# Mutational analysis of a minibinder designed against a tRNA methyltransferase

The target was the tRNA (guanosine(18)-2'-O)-methyltransferase of Candidatus Dojkabacteria.

Target sequence: MSQRKVIVILEDIRSALNVGAMFRTADGAGVTELVLAGITPYPPHNRIPKTALGAVEHVSWKHYRDKREALDYVTQDQGLPLIAVETGDNAIYHTEYEYPEEVALIFGNEIGGVSDEALHRAQARVMIPMLGFKESLNVATSFGIIVYEIARQHAAYHSGKA

Starting binder sequence: QEEREELESTAEMLQAFINQQKEYLQELKEELEQVQEELEEEEEEEREDLEEEEEEIEEMIEEIEEDLEFLEEIYRQAQEYLEAQ

Structure prediction before any mutation:
């Protein structure tokens, strides 16, 4: 089985509770590394829930105060395609995009979304269709939906062979 | 055939995430109780920080509860479609 690599940038996340939730989900979904960029809280942080501390020990993470360095890390140092999770006219529904086994994603600020620079550097933009149900999801919820879909695709490649 | 298998695996992953979020919600409620207990015991100097933490947890609980309604409805729709096939 090929080794999957999923690195996710959390760009300017305001809430330490959201960061904790995303660590727990990253652990469960097999995310390789979280890149905490800009104002995103990073361990040790007193408002990251104690129940997330186990995930923090299991999931690799890095912190970059300069958001451009985070983008350079995933696109240049790691050489990964970058996919932005953000709505827009050119966004592809998250289940219709074919995720490479080695890929980087970026999630943005709870209010302002993904930065313009990150959007320009991303090779694609994906979104979760809301189907008229509500306007938006909490970023940690969006994170889980996306990384579990990626895990589904990566696992489904082999499911018919078992 | 492929569309059915894809929907089945999507529903399975969605159920896994829903279960994870329900556990998280329970943990947030337990953490809220702990913060509220500390507010009864802490000195004035630390009270403001604890009140901010309490508010953040309460808001997160509400957001997760709303998002769970969305997730469970999507899951229910997927199961309905699969059962009708």
């Amino acid at each position: 089985m090929s080794q999957r690599k999923v690195i996710v940038i959390l760009e300017d996340i305001r809430s330490a509770l959201n960061v904790g939730a995303m660590f727990r989900t990253a652990d469960g979904a097999g995310v390789t590394e979280l890149v905490l960029a800009g104002i995103t809280p990073y361990p040790p942080h007193n408002r990251i829930p104690k129940t997330a501390l186990g995930a923090v020990e299991h999931v690799s993470w890095k912190h970059y105060r300069d958001k451009r360095e985070a983008l350079d890390y995933v696109t240049q140092d790691q050489g990964l395609p970058l996919i932005a999770v953000e709505t827009g006219d050119n966004a592809i529904y998250h289940t219709e995009y074919e995720y490479p086994e080695e890929v980087a994603l970026i999630f943005g600020n709870e209010i302002g979304g993904v930065s313009d620079e990150a959007l320009h550097r991303a090779q694609a933009r994906v979104m979760i269709p809301m189907l008229g149900f509500k306007e938006s999801l909490n970023v940690a919820t969006s994170f889980g939906i996306i990384v579990y879909e990626i895990a589904r695709q990566h696992a489904a490649y082999h499911s018919g062979k078992a | 055939q492929e569309e059915r298998e894809e929907l089945e695996s999507t529903a399975e992953m969605l159920q896994a995430f829903i279960n994870q979020q329900k556990e998280y919600l329970q943990e947030l409620k337990e953490e809220l109780e702990q913060v509220q207990e500390e507010l009864e015991e802490e000195e004035e100097e630390e009270r403001e920080d604890l009140e901010e933490e309490e508010e953040e947890i309460e808001e997160m609980i509400e957001e997760i509860e709303e998002d769970l309604e969305f997730l469970e409805e999507i899951y229910r729709q997927a199961q309905e479609y699969l059962e009708a096939q």

All structures and effects on binding described here were computed predictions, not measurements.

## 1. F17R/E27L

In helix 1 of the starting design, the initial reference, F17 lay against target T141, G144, I145 and Y148, while E27 formed a salt bridge with target R24 and a hydrogen bond to T51. With F17R/E27L, predicted binding fell sharply, and the variant was discarded. It could not be placed reliably on the target, so its contacts were unknown. Burying a charged arginine on a largely nonpolar surface was probably costly, although removing the salt bridge may also have mattered.

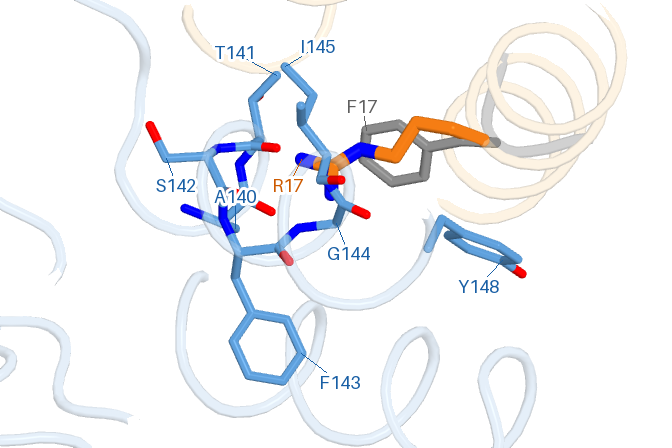
F17R overlaid on the reference pose near target T141, G144, I145 and Y148, with the old side chain gray, the new one orange and target residues blue. Here and below, any dashes link polar atoms that lie close in one sampled model; some don't hold up in repeat predictions, and the text doesn't count them.

## 2. Q20P/E27S

Binder Q20, in helix 1, hydrogen-bonded to target Y148 and the backbone of target R24, whose side chain paired with binder E27. When Q20P/E27S was introduced, the computed verdict was severely impaired binding, and the reference stood. P20 only grazed target R24, and S27 found no stable partner, although binder E23 gained a salt bridge to R24. Proline lacks the amide hydrogen needed within a helix and may have distorted this one, but its effect could not be separated from that of E27S.

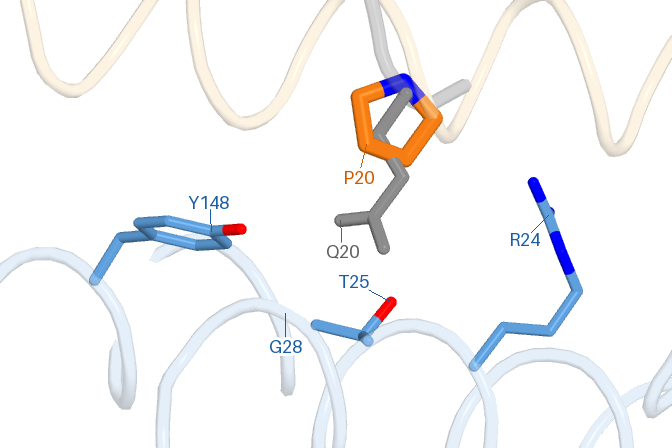
Q20P beside target R24, T25, G28 and Y148.

## 3. S9D/D67L

S9, in binder helix 1, hydrogen-bonded to target R152. D67, in helix 2, formed a salt bridge with target K134, touched L137, and hydrogen-bonded to T141 and the N138 backbone. With S9D/D67L in place, the binder was predicted to bind far worse, and neither mutation was kept. No dependable model of the complex emerged. Leucine cannot reproduce the polar interactions of D67, which offered a plausible explanation without excluding a cost from S9D.

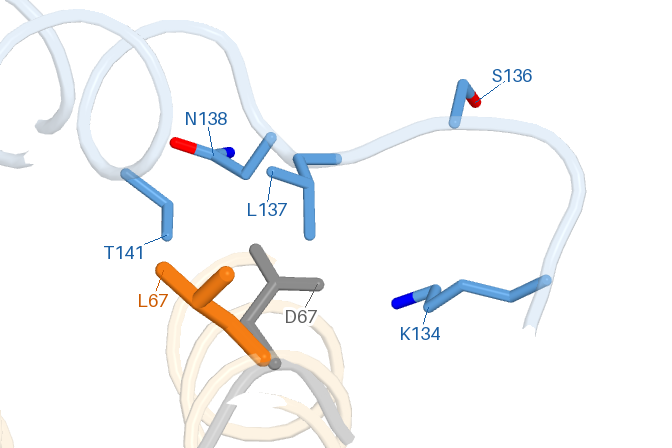
D67L overlaid on the reference pose among target K134, S136, L137, N138 and T141.

## 4. F17W/Q20H

F17W/Q20H altered neighbouring turns of binder helix 1, where F17 rested on the target helix spanning T141 to Y148 and Q20 hydrogen-bonded to target R24 and Y148. Introducing the pair gave a steep decline in modelled binding, and it was rejected. W17 reached target T25 but no longer met I145, while H20 only brushed T25 and Y148. The indole may have been too bulky, or histidine may have given up the hydrogen bonds without supplying useful packing.

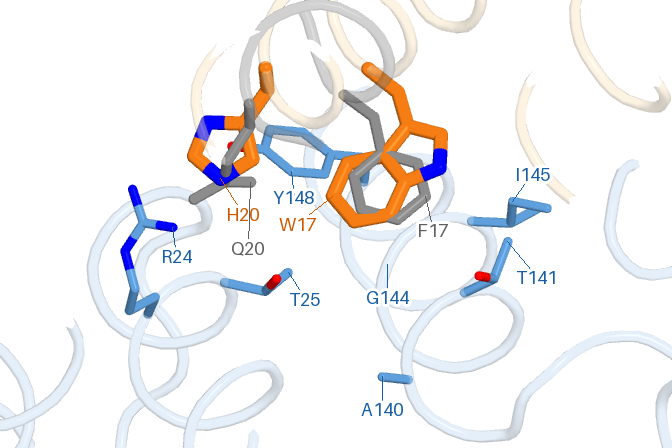
F17W/Q20H with target R24, T25, T141, G144, I145 and Y148.

## 5. E23Y

Binder E23, in helix 1, had no persistent contact with the target. The E23Y variant was predicted to lose affinity and was not retained. Y23 settled against target R24 and T51, but farther along the helix binder S9 and T10 lost their hydrogen bonds to target R152. The ring may have shifted the helix, gaining local contact at the expense of more distant interactions.

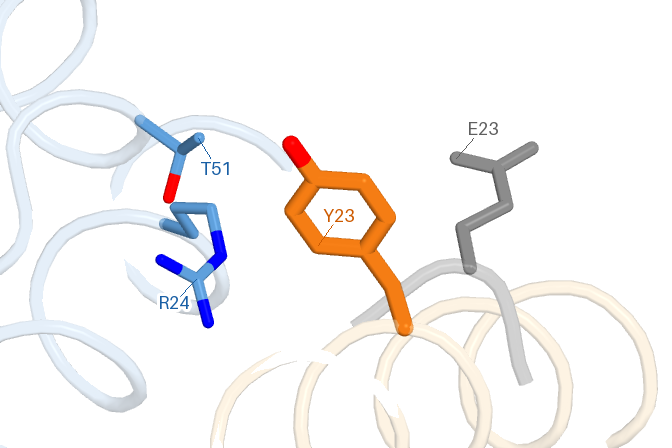
E23Y beside target R24 and T51.

## 6. T10E/M13Y

In binder helix 1, T10 hydrogen-bonded to target R152, and M13 lay against target Y148 and R152. T10E/M13Y appeared to improve predicted binding, and this variant became the reference. E10 formed a salt bridge with R152, while Y13 kept the methionine's partners and added target A151. Binder F17 also reached target T25, although S9 lost its hydrogen bond to R152. Charge pairing and broader aromatic packing could each have contributed.

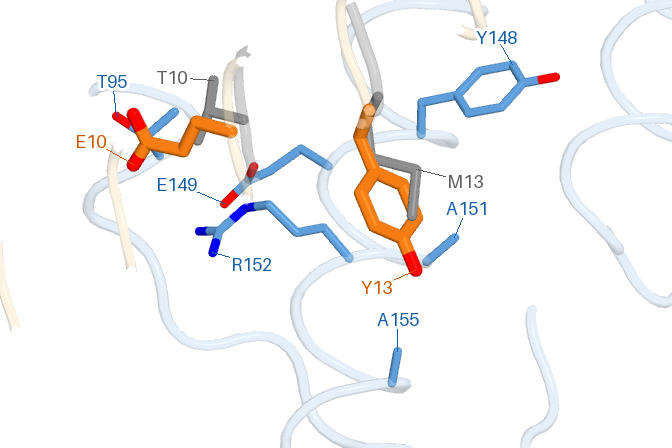
T10E/M13Y near target Y148, E149, A151, R152 and A155.

## 7. E66S

E66, in binder helix 2, made only glancing contact with target K134. With E66S, computed binding stayed about level, and the reference was unchanged. S66 hydrogen-bonded to K134, but such a bond to a flexible lysine probably offered little advantage over hydration.

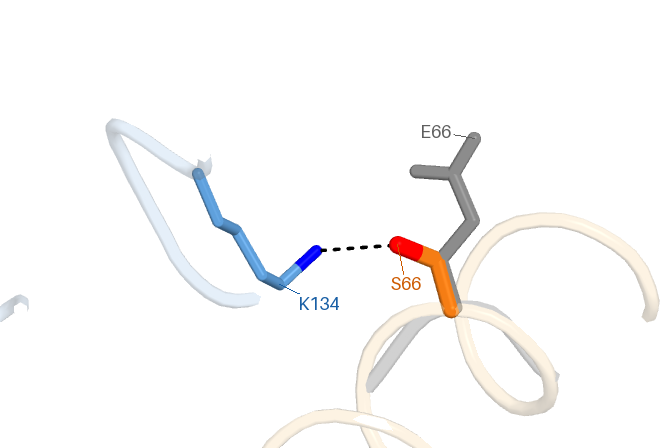
E66S beside target K134.

## 8. Y24M/D67V

Y24, in binder helix 1, rested on target A21 and R24 and hydrogen-bonded to the L17 backbone; D67, in helix 2, held its polar network with target K134, N138 and T141. When Y24M/D67V was introduced, the prediction was greatly impaired binding, and the variant was dropped. M24 still met A21 and R24 but lacked the hydrogen bond, whereas V67 merely touched T141. Loss of the aspartate network seemed the likelier cause, though this pair alone could not establish that.

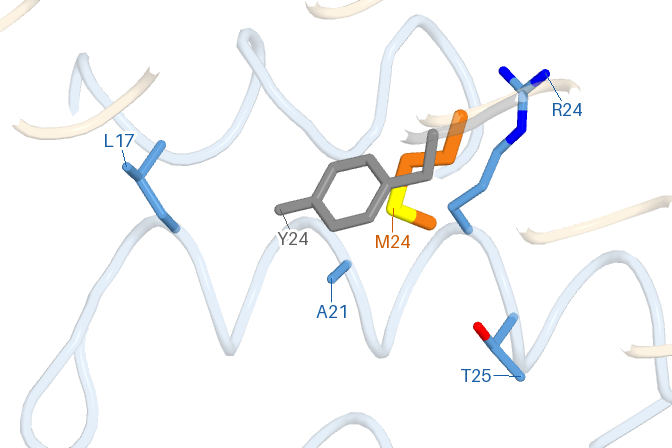
Y24M with target L17, A21, R24 and T25.

## 9. Q20L/E27D

In binder helix 1, Q20 still hydrogen-bonded to target Y148 and the R24 backbone, and E27 paired with target R24 while touching T51. With Q20L/E27D in place, the binder was expected to bind better, and both mutations entered the reference. L20 lay against target T25, D27 preserved the salt bridge and the T51 contact, and binder A16 reached target Y148. Unlike proline or histidine, leucine may have repaid the lost hydrogen bonds with nonpolar packing on a regular helix. The shorter acid may also have helped.

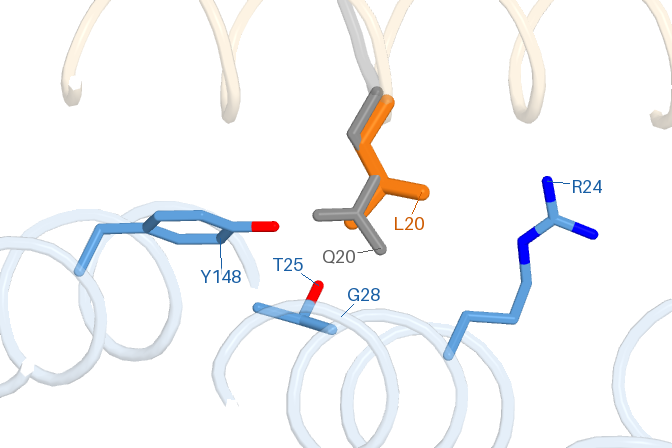
Q20L among target R24, T25, G28 and Y148.

## 10. M60F

M60, in binder helix 2, lay against target L17 and N18. The M60F variant gained predicted affinity and became the reference. F60 had the same partners, while binder L20 gained contact with target R24, and binder Y24 reached target G20 and hydrogen-bonded to the A21 backbone. The rigid ring probably filled the site better and may have helped seat helix 1.

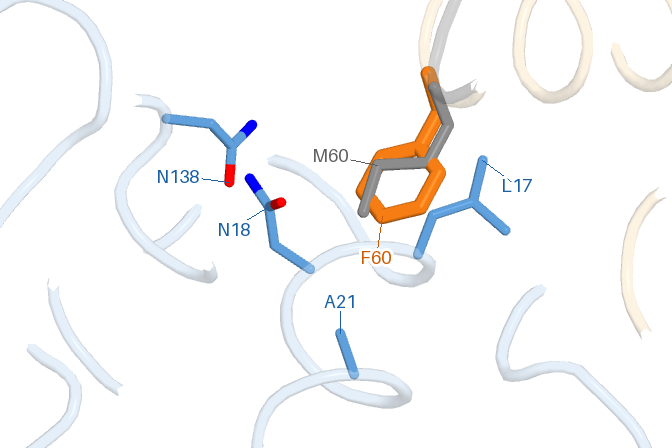
M60F with target L17, N18, A21 and N138.

## 11. Y24M/E53Q

Binder Y24 now touched target G20, A21, R24, P49 and T51 and hydrogen-bonded to the L17 and A21 backbones; E53, in helix 2, leaned on target R47. Y24M/E53Q appeared to have little effect on modelled binding and was not adopted. M24 retained only the packing against A21 and R24, and Q53 stayed on R47. The contacts did not explain this tolerance. It nevertheless pointed to D67V as the main liability in variant 8, although the reference had since changed.

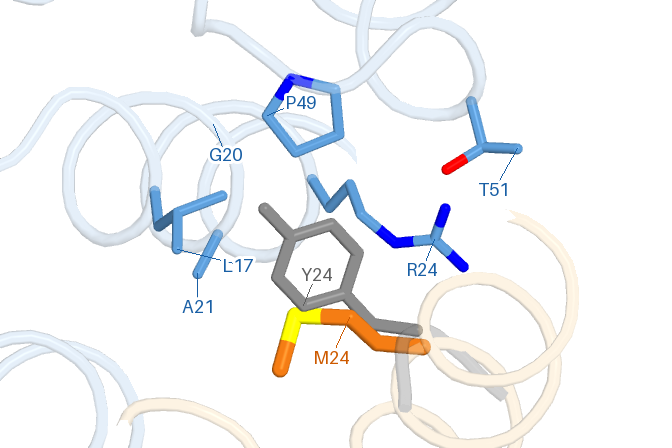
Y24M among target L17, G20, A21, R24, P49 and T51.

## 12. E66S/F70W

In binder helix 2, E66 skimmed target K134, and F70 rested on the target loop residues M130, K134 and L137. Introducing E66S/F70W gave no appreciable shift in predicted binding, so the reference stood. S66 hydrogen-bonded to K134, and W70 kept the loop packing while adding a hydrogen bond to the target L131 backbone. These bonds may simply have replaced ones made with water.

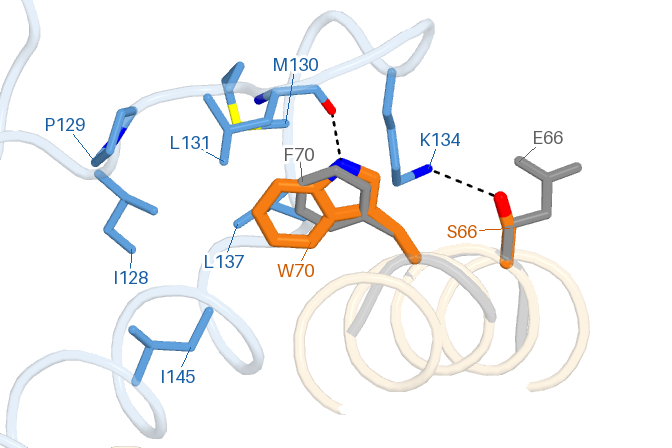
E66S/F70W near target M130, L131, K134 and L137.

## 13. F70W

F70W alone enlarged the binder ring that lay against target M130, K134 and L137. The variant was predicted to keep roughly the affinity of the reference and was not carried forward. W70 again hydrogen-bonded to the target L131 backbone and extended its packing to L131 and F133. The loop apparently accommodated either aromatic residue without rewarding the larger one.

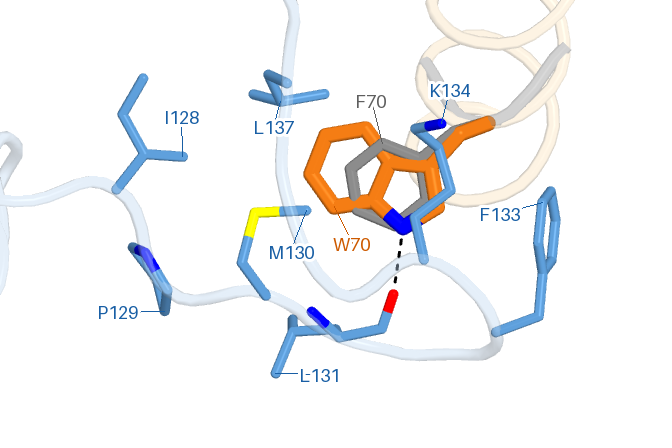
F70W with target M130, L131, F133, K134 and L137.

## 14. Y24R/D67T

Binder Y24 lay across the target helix carrying L17, A21 and R24, while binder D67 linked target K134, N138 and T141. With Y24R/D67T, computed binding dropped steeply, and the variant was rejected. The new arginine touched only target A21. T67 kept a hydrogen bond to T141 but lost K134, L137 and N138. Removal of the carboxylate was again a likely cause, perhaps compounded by placing a positive charge near target R24.

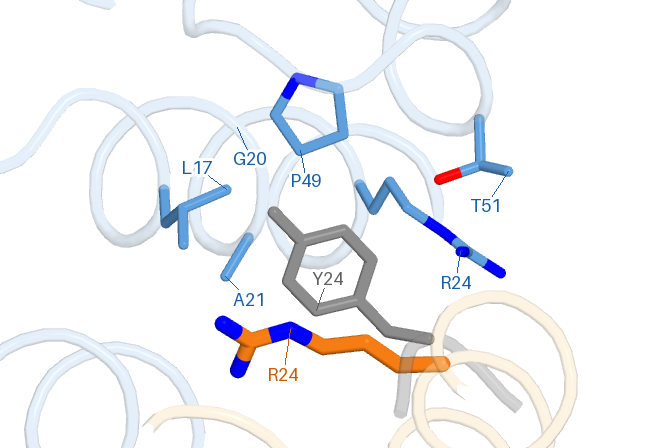
Y24R among target L17, G20, A21, R24, P49 and T51.

## 15. E6K/F70W

E6, near the start of binder helix 1, formed a salt bridge with target R152, and binder F70 sat on target M130, K134 and L137. With E6K/F70W in place, the binder was predicted to bind about equally well, and the reference was retained. K6 lay close to the similarly charged R152, while W70 added its hydrogen bond to the target L131 backbone. Because F70W alone had been neutral, the E6 salt bridge seemed dispensable, possibly because binder E10 also paired with R152.

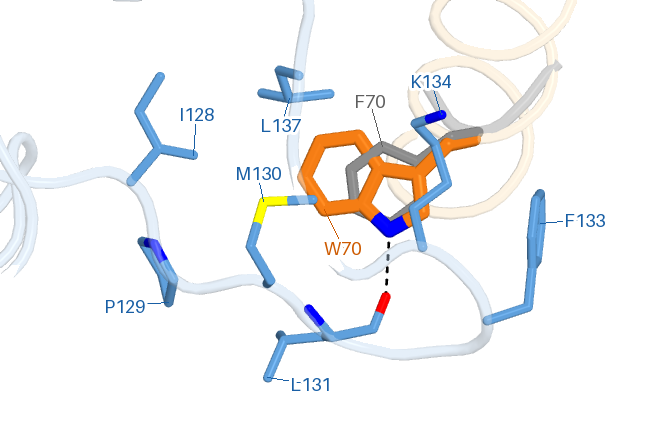
F70W beside target M130, L131, F133, K134 and L137.

## 16. E6K/E66S

E6K/E66S replaced binder E6, which paired with target R152, and binder E66, which scarcely reached target K134. The mutations appeared to leave predicted binding essentially unchanged and were not kept. K6 hydrogen-bonded to the target T95 backbone, S66 to K134, and binder S9 to R152. These peripheral side chains could probably exchange partners at little cost.

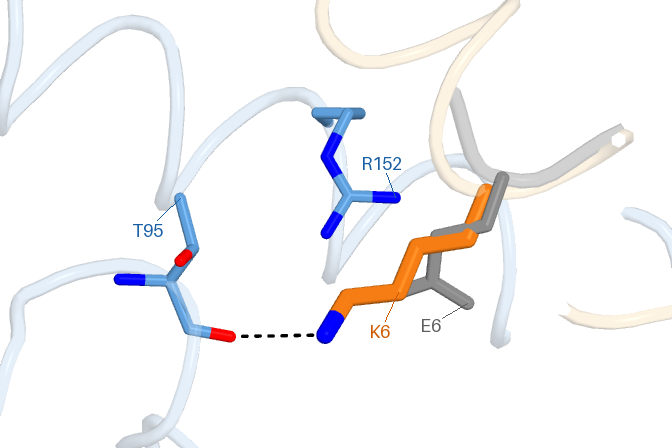
E6K near target T95 and R152.

## The final design and the preferences of the target

The best design was variant 10, which carried T10E/M13Y/Q20L/E27D/M60F. Its interface was modelled with confidence, and it was predicted to bind far better than the starting design.

Final binder sequence: QEEREELESEAEYLQAFINLQKEYLQDLKEELEQVQEELEEEEEEEREDLEEEEEEIEEFIEEIEEDLEFLEEIYRQAQEYLEAQ

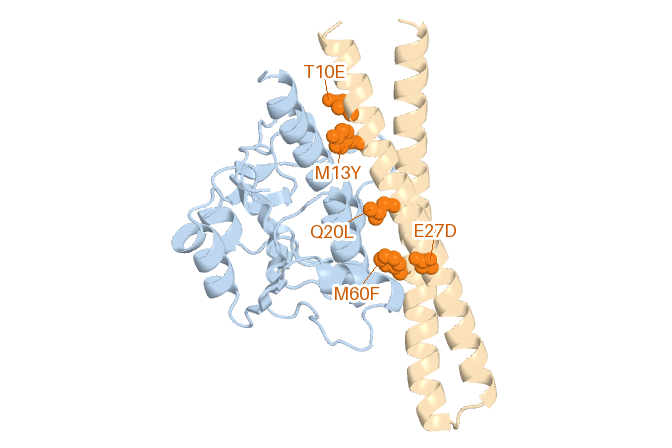
The final complex, with the target pale blue, the binder pale orange and side chains that differ from the start shown as orange spheres.

Along binder helix 1, the predictions favored a hydrophobic centre flanked by acids. F17 covered the target surface from T141 to Y148, Y13 lay on target Y148, A151 and R152, and L20 met target R24 and T25. On either side, binder E10 and D27 paired with target R152 and R24, respectively. The gains at positions 10 and 13, and at 20 and 27, came in pairs and could not be apportioned. Along helix 2, the predictions favored phenylalanine at 60 against target L17 and N18, the only gain traced to a single mutation, and aspartate at 67 facing target K134, N138 and T141.

Every variant that replaced binder F17 or D67 had far worse predicted binding, although each carried a second mutation. The predictions also disfavored tyrosine at 23 and, with the same caveat about paired mutations, proline or histidine at 20 and arginine at 24. They tolerated lysine at 6, serine at 66, tryptophan at 70, and methionine at 24 together with glutamine at 53. Overall, they favored preserving the aromatic core and the aspartate network over adding hydrogen bonds at the edge of the interface.